Substitutions in a nanobody modelled against Bacteroidaceae LolA

The target is LolA from Bacteroidaceae, a carrier protein that delivers lipoproteins to the outer membrane. The site combines a helical stretch, largely nonpolar strand surfaces and nearby loops. Nothing here is measured: all structures and outcomes come from prediction.

Target sequence: MKHIYLICLFIAASVFTYAGEDNRAKAILDQTAKAYREAGGINILFEGTQRGTLLLKGECFYLECGGVKSWFDGETQWSYVEENEEVTVSNPSPEELQSINPYALINSYTTLFNYQYGNRHAIKGKQGNEVILTPRRKSDIKSIVLFISDNYQPLHITINLVNGQVQEFRIVSYKTHQPYAETTFHFNPKQYPDAEVIDMR

Starting nanobody: QVQLVESGGGLVQAGGSLRLSCTASGRTFLLLRVAWFRQAPGKEREFLATVNFLLGTTYYMDSVKGRFTISRDKGKNTVYLQMDSLKPEDTAVYYCTAALGGIGPRYYWGQGTQVTVSS

Computed backbone of the complex, before any changes:
């Protein structure tokens, strides 16, 4: 009899907590989007499923990871594969960009994802909160778990795929106000004269 | 290790139809974009059509628009190229290529399938 009462109290407390938390997740995500817009250029070093460098400014990015260099200038994406000396050229949709660059989510998450508050904890001494994103439409992404520090920097990203695979990215370094030129986010064919161009525009 | 396998090529009379398939196999990966190219003997590789695998939106080059239809089956990790009103000029090896998700998207190529259109 006493064990049944304790189980019921725990279940009721858990339901009440979850019912109150969508607004808190929204507030955290909106402040993260604001911090992103105010950060200027951003330099990220990450590790986990893969190790690499991500440079960001507005909707533009440069990514260096796993023998691939990728540029996005806001319209056109170039992906250079060093092993093959090939550069593919495309105009990715917003949905394609979100599966490549988790920071693209922050400016448009309400359109494509439901959101809920997770847990509060610390990573490497930095306090923060988890936010869990689940797709509104059928997707190959099951969920995205963001750990967002109290100064509104995403420092740990976990992407759970519907096929059971998990991709994890831990932010090692996060620098803001980097003075990137527009050319930072554009492929320069003079630097890769032997690259075969695979144009799919 | 991802493999793209084209199938459905063959010999067909002018005005006929063929349906090509491109299936991704190997480790489970997030398909982002699939495109079809062809290469006739002595010519450079020609881009034909692409599909956003997530949304199903398509784009076609003018040379095939109205005759070719690209489509997808997410459940089978497969993209199709329906080719109608075939002409002898469509004779080529047809290749699919696919971008897979994850950081630093890379395009993978299939081995190709021969399409021959006789007059």
């Amino acid at each position: 009899m006493k064990h049944i009462y304790l189980i019921c109290l725990f279940i009721a407390a858990s339901v009440f907590t979850y019912a109150g938390e969508d607004n808190r997740a929204k507030a955290i995500l909106d402040q993260t989007a604001k911090a992103y817009r105010e950060a200027g250029g951003i330099n990220i070093l990450f590790e986990g499923t893969q190790r690499g460098t991500l440079l960001l400014k507005g909707e533009c990015f440069y990514l260096e990871c796993g023998g691939v260099k990728s540029w996005f200038d806001g319209e056109t994406q170039w992906s250079y594969v060093e092993e093959n000396e090939e550069v593919t050229v495309s105009n990715p949709s917003p949905e394609e960009l979100q599966s490549i660059n988790p920071y693209a989510l922050i400016n448009s998450y309400t359109t494509l994802f439901n959101y809920q508050y997770g847990n509060r904890h610390a990573i490497k001494g930095k306090q923060g909160n988890e936010v869990i994103l689940t797709p509104r439409r059928k997707s190959d992404i099951k969920s995205i778990v963001l750990f967002i520090s109290d100064n509104y920097q995403p420092l740990h990203i976990t992407i759970n795929l519907v096929n059971g695979q998990v991709q994890e990215f831990r932010i090692v370094s996060y620098k803001t106000h980097q003075p990137y030129a527009e050319t930072t986010f554009h492929f320069n064919p003079k630097q890769y004269p032997d690259a075969e161009v695979i144009d799919m525009r | 290790q991802v493999q793209l396998v084209e199938s459905g090529g063959g010999l067909v009379q002018a005005g006929g139809s063929l349906r090509l398939s491109c299936t991704a196999s190997g480790r489970t990966f997030l398909l982002l974009r699939v495109a079809w190219f062809r290469q006739a003997p002595g010519k450079e590789r020609e881009f034909l059509a692409t599909v956003n695998f997530l949304l199903g939106t398509t784009y076609y080059m003018d040379s095939v628009k109205g005759r070719f239809t690209i489509s997808r089956d997410k459940g089978k990790n497969t993209v199709y190229l329906q080719m109608d009103s075939l002409k002898p000029e469509d004779t080529a090896v047809y290749y699919c290529t696919a971008a897979l998700g994850g950081i630093g998207p890379r395009y993978y190529w299939g081995q190709g399938t021969q399409v021959t259109v006789s007059s």

Numbering is sequential along each chain and follows no antibody scheme. Initially, the binder's CDR1 and CDR2 meet the target's helical stretch around E96 and I100, CDR3 reaches the strands, and framework aromatics cover target I198 and M200. Each trial modifies the best design so far, called the parent.

Trial 1. L30A with G102A is strongly disfavored by the calculation, which finds no reliable binding arrangement. In the parent, CDR1 L30 rests against target D140, and CDR3 G102 grazes target S99, I100 and Q167. Lost leucine surface or lost glycine flexibility could be responsible. Neither substitution is kept.

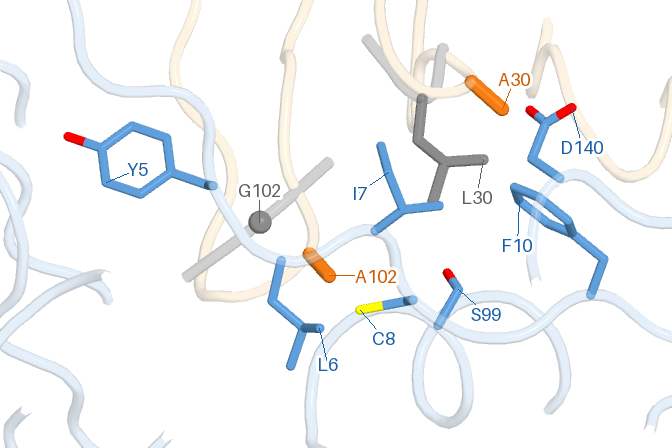
L30A and G102A with target residues including S99 and D140; old side chains are gray, new ones orange and target residues blue. Each close-up shows one of several predicted models, with close polar atoms joined by dashes; the text counts only contacts that most of the models share.

Trial 2. L32Y ranks lower than the parent and is dropped. The CDR1 leucine packs against S99 and I100 of the target helix, whereas tyrosine only brushes E96 and S99. The flat ring apparently fits this spot less well than a branched aliphatic side chain.

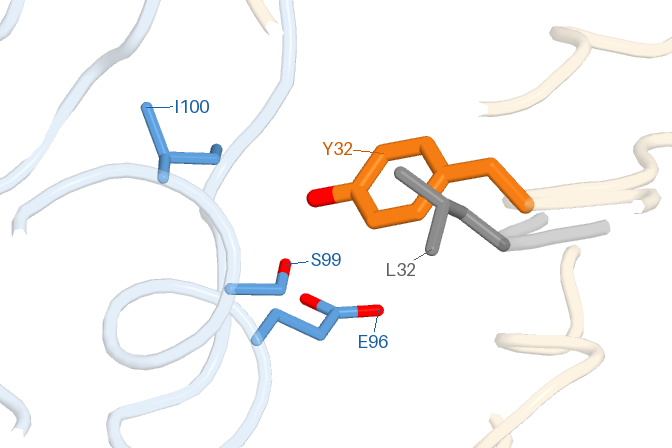
L32Y with target E96, S99 and I100.

Trial 3. L30R with G104F leaves the ranking essentially unchanged. R30 keeps the contact with target D140 and adds I141 and L161. In CDR3, G104 skims target L63 and V68, while F104 lies against Q50, C65 and G66. Binder I103 loses target L63, and binder N52 stops packing on E96, so gains and losses may cancel. The parent stays.

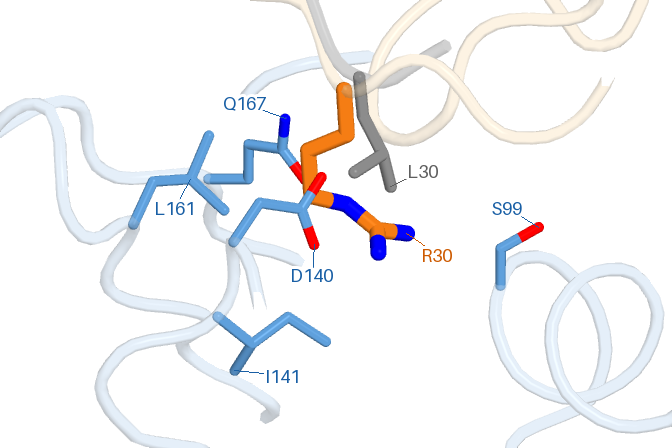
L30R with target D140, I141 and L161.

Trial 4. N52G with I103M also ranks level with the parent. Glycine removes the CDR2 hydrogen bond to target S93 and the packing on E96. In CDR3, I103 sits among target F46, L63, C65 and F169, but methionine meets Q50 instead. The binder shifts, and its R72 pairs with target D140, which may mask the local losses. The pair is not retained.

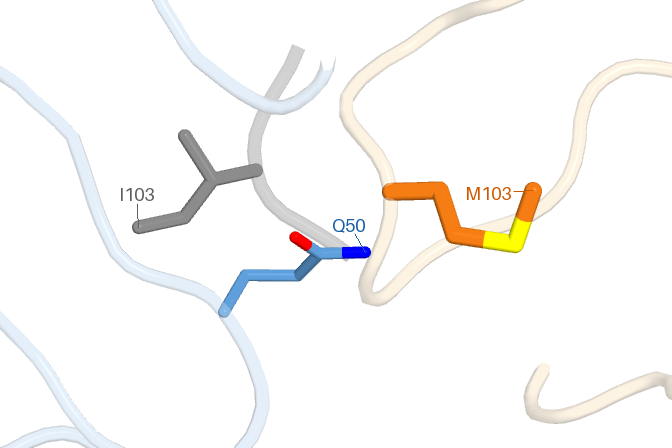
I103M with target Q50, the old binder laid onto the new pose.

Trial 5. G104I with R106H ranks far lower, and no dependable complex emerges. The parent's R106 packs on target V81 and forms a salt bridge with E83, which the shorter, mostly neutral histidine is unlikely to reproduce. A β-branched residue at 104 could also restrict CDR3. The two effects cannot be separated, and both substitutions are discarded.

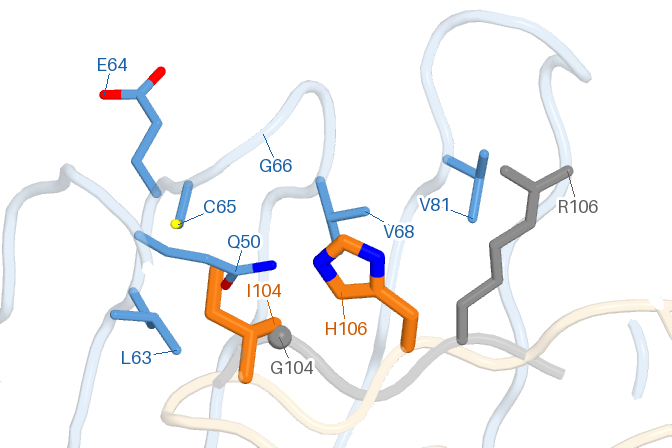
G104I and R106H with target L63, C65, V68 and V81.

Trial 6. The calculation favors P105G, which enters the parent. Proline packs on target I100, while glycine only lightly touches I100 and S79. Elsewhere, binder N52 exchanges packing for a hydrogen bond with target E96, and framework W109 gains one to target E86. Since direct contact diminishes, the benefit plausibly comes from a freer CDR3 backbone that lets the binder settle.

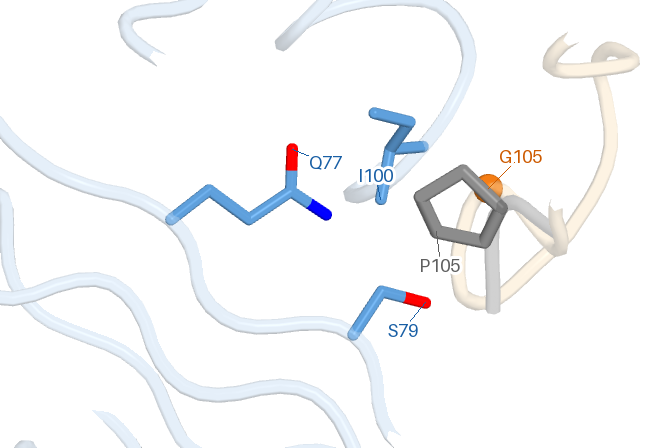
P105G with target Q77, S79 and I100.

Trial 7. L32A is strongly disfavored and is rejected. With the leucine that covers target S99 and I100 cut back to a methyl group, the binder has no confidently predicted placement. Together with trial 2, this suggests that position 32 needs both nonpolar bulk and a suitable shape.

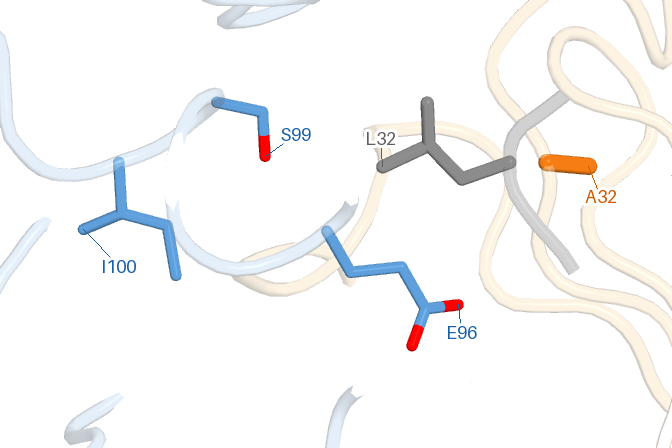
L32A with target E96, S99 and I100.

Trial 8. T28I with L54E ranks higher, and both are carried forward. In CDR1, a glancing contact of T28 with target Q165 becomes a backbone hydrogen bond, and neighboring F29 gains target I159, Q165 and V166. In CDR2, L54 packs on target E95, whereas E54 lies against S139, close to the like charge of D140. Better seating of CDR1 may outweigh that repulsion and some lost packing by binder L30, L32 and R33, but neither substitution is tested alone.

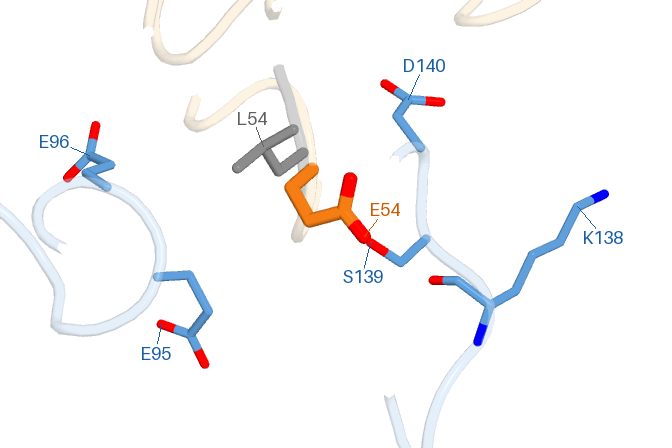
L54E with target E95, S139 and D140.

Trial 9. R106P with Y107W falls far below the parent and is set aside. Proline keeps the contact with target V68 but loses V81 and the E83 salt bridge. Tryptophan covers target T88 and M200 as tyrosine does. Binder L32 also leaves target I100, and binder G102 loses its backbone hydrogen bond to S99. The contacts point toward the proline, through lost charge or a constrained loop, without isolating it.

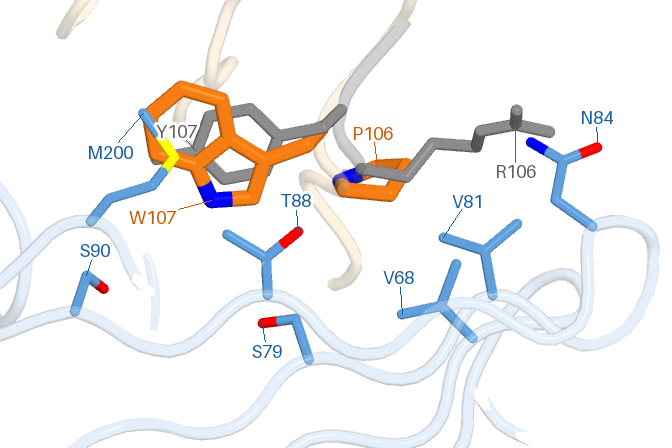
R106P and Y107W with target V68, V81, T88 and M200.

Trial 10. L31I with A99L is favored and gives the next parent. CDR1 position 31 has no persistent target contact with either residue. In CDR3, A99 likewise has none, but leucine reaches target I100. Binder R33 gains packing on target E96 and M200, and binder A35 on M200. The added nonpolar contact is a plausible cause, although an indirect effect of I31 remains possible.

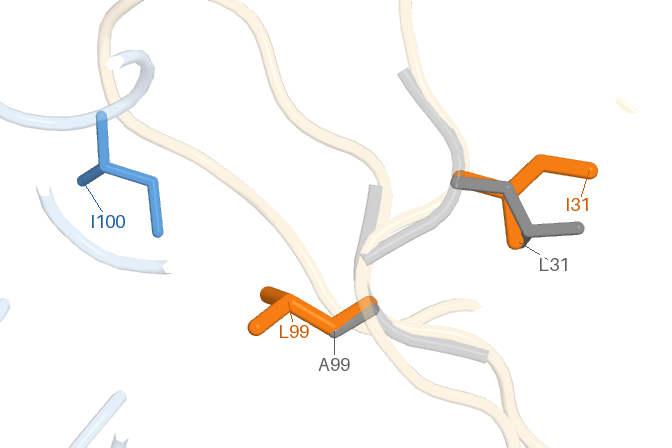
L31I and A99L with target I100.

Trial 11. The calculation disfavors I28V with R106Y, so the parent stands. V28 preserves the backbone hydrogen bond to target Q165. Y106 still packs on target V68 and V81 but cannot form the salt bridge with E83, suggesting that packing alone does not replace the charge. Binder R33 and A35 also lose target M200, and binder N52 loses its bond to S93.

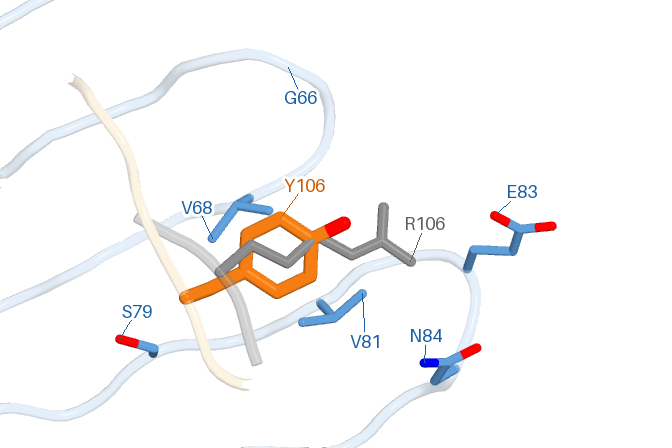
R106Y with target V68, V81 and E83.

Trial 12. Y59F with G105V ranks much lower and is not adopted. CDR2 Y59 packs on target R201, a contact that phenylalanine fails to hold. V105 packs on target I100, where glycine barely meets I100 and V68, and the same M200 and S93 contacts disappear as in trial 11. Valine may restrict the loop as proline seems to, though the missing hydroxyl at 59 could also matter.

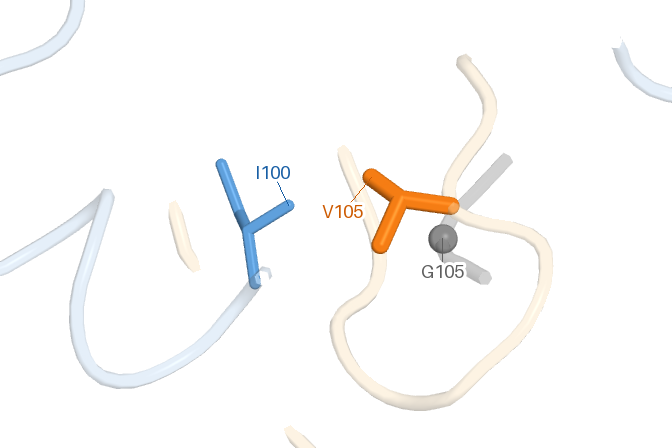
G105V with target I100.

Trial 13. L32Y with R106V is strongly disfavored, and neither is kept. Y32 packs on target S99 and I100, in place of leucine's E96 and I100. V106 retains only target V68, giving up V81 and the E83 salt bridge. Both probably contribute, since L32Y alone ranks lower in an earlier parent and valine offers neither the reach nor the charge of arginine.

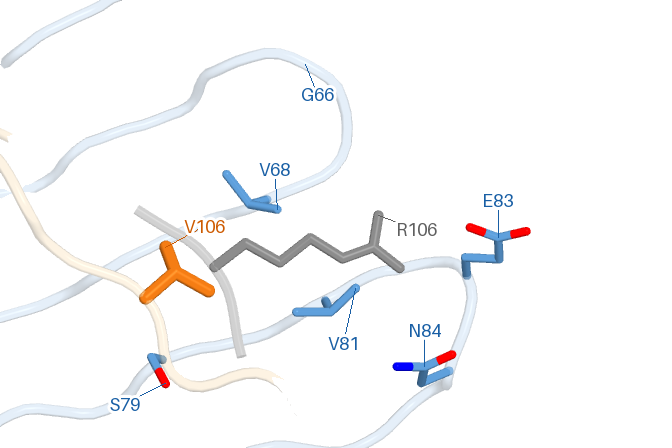
R106V with target V68, V81 and E83.

Trial 14. G104Y with Y107T ranks far lower and is discarded. The parent's G104 makes a backbone-to-backbone hydrogen bond with target I100, while Y104 instead packs on T49 and Q50. T107 hydrogen-bonds to target T88 but loses tyrosine's contacts with S79 and M200. Bulk at 104 is not necessarily the cause, because the earlier pair containing F104 is neutral.

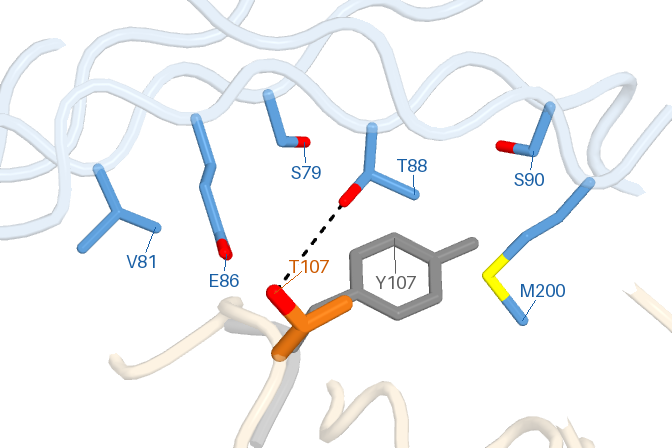
Y107T with target S79, T88 and M200.

Trial 15. N52R with Y107T is also heavily disfavored and is dropped. N52 hydrogen-bonds to target S93, E95 and E96, whereas arginine only grazes N91, S93 and E96, despite its complementary charge. T107 again holds only target T88. Its presence in both trials 14 and 15 suggests that the aromatic ring matters, although each includes another substitution.

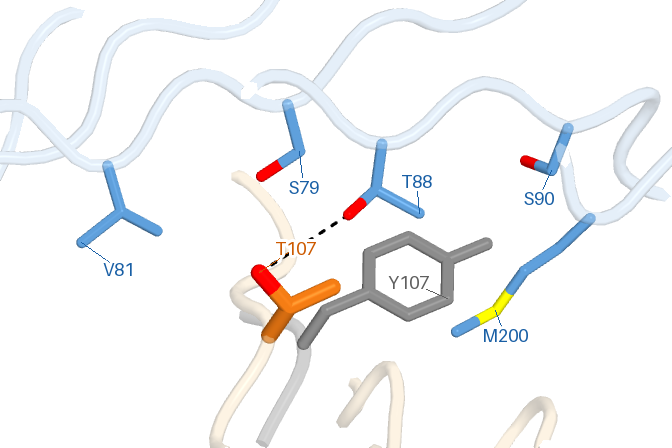
Y107T with target S79, T88, S90 and M200.

The best design overall comes from trial 10 and carries T28I, L31I, L54E, A99L and P105G. It ranks far above the start, with a confidently predicted interface.

Final nanobody: QVQLVESGGGLVQAGGSLRLSCTASGRIFLILRVAWFRQAPGKEREFLATVNFELGTTYYMDSVKGRFTISRDKGKNTVYLQMDSLKPEDTAVYYCTALLGGIGGRYYWGQGTQVTVSS

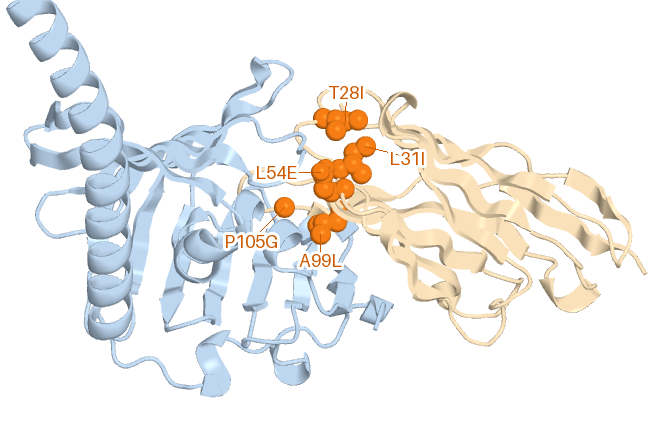
The final complex, with the target pale blue, the binder pale orange and side chains that differ from the start as orange spheres.

The predictions favor aliphatic packing on target I100, supplied by binder L32 and L99, with a flexible glycine at 105. The glycines at 102 and 104 accompany backbone hydrogen bonds to the same helix, and binder I103 lies against target F46 and F169. On the strands, the favored designs keep R106, which covers target V68 and V81 and pairs with E83, and an aromatic residue at 107 spanning T88 and M200. Binder F37, F47 and W109, never varied, cover the target's I198/M200 patch, while F29 packs around target I159 and V166. The compact, polar N52 suits target S93, E95 and E96, although a shifted pose can do without it.

The clearest things to avoid are alanine or tyrosine at binder position 32 and proline at 105. On the weaker evidence of paired substitutions, the predictions also argue against replacing R106, shrinking Y107 to threonine, or placing valine at 105 or arginine at 52.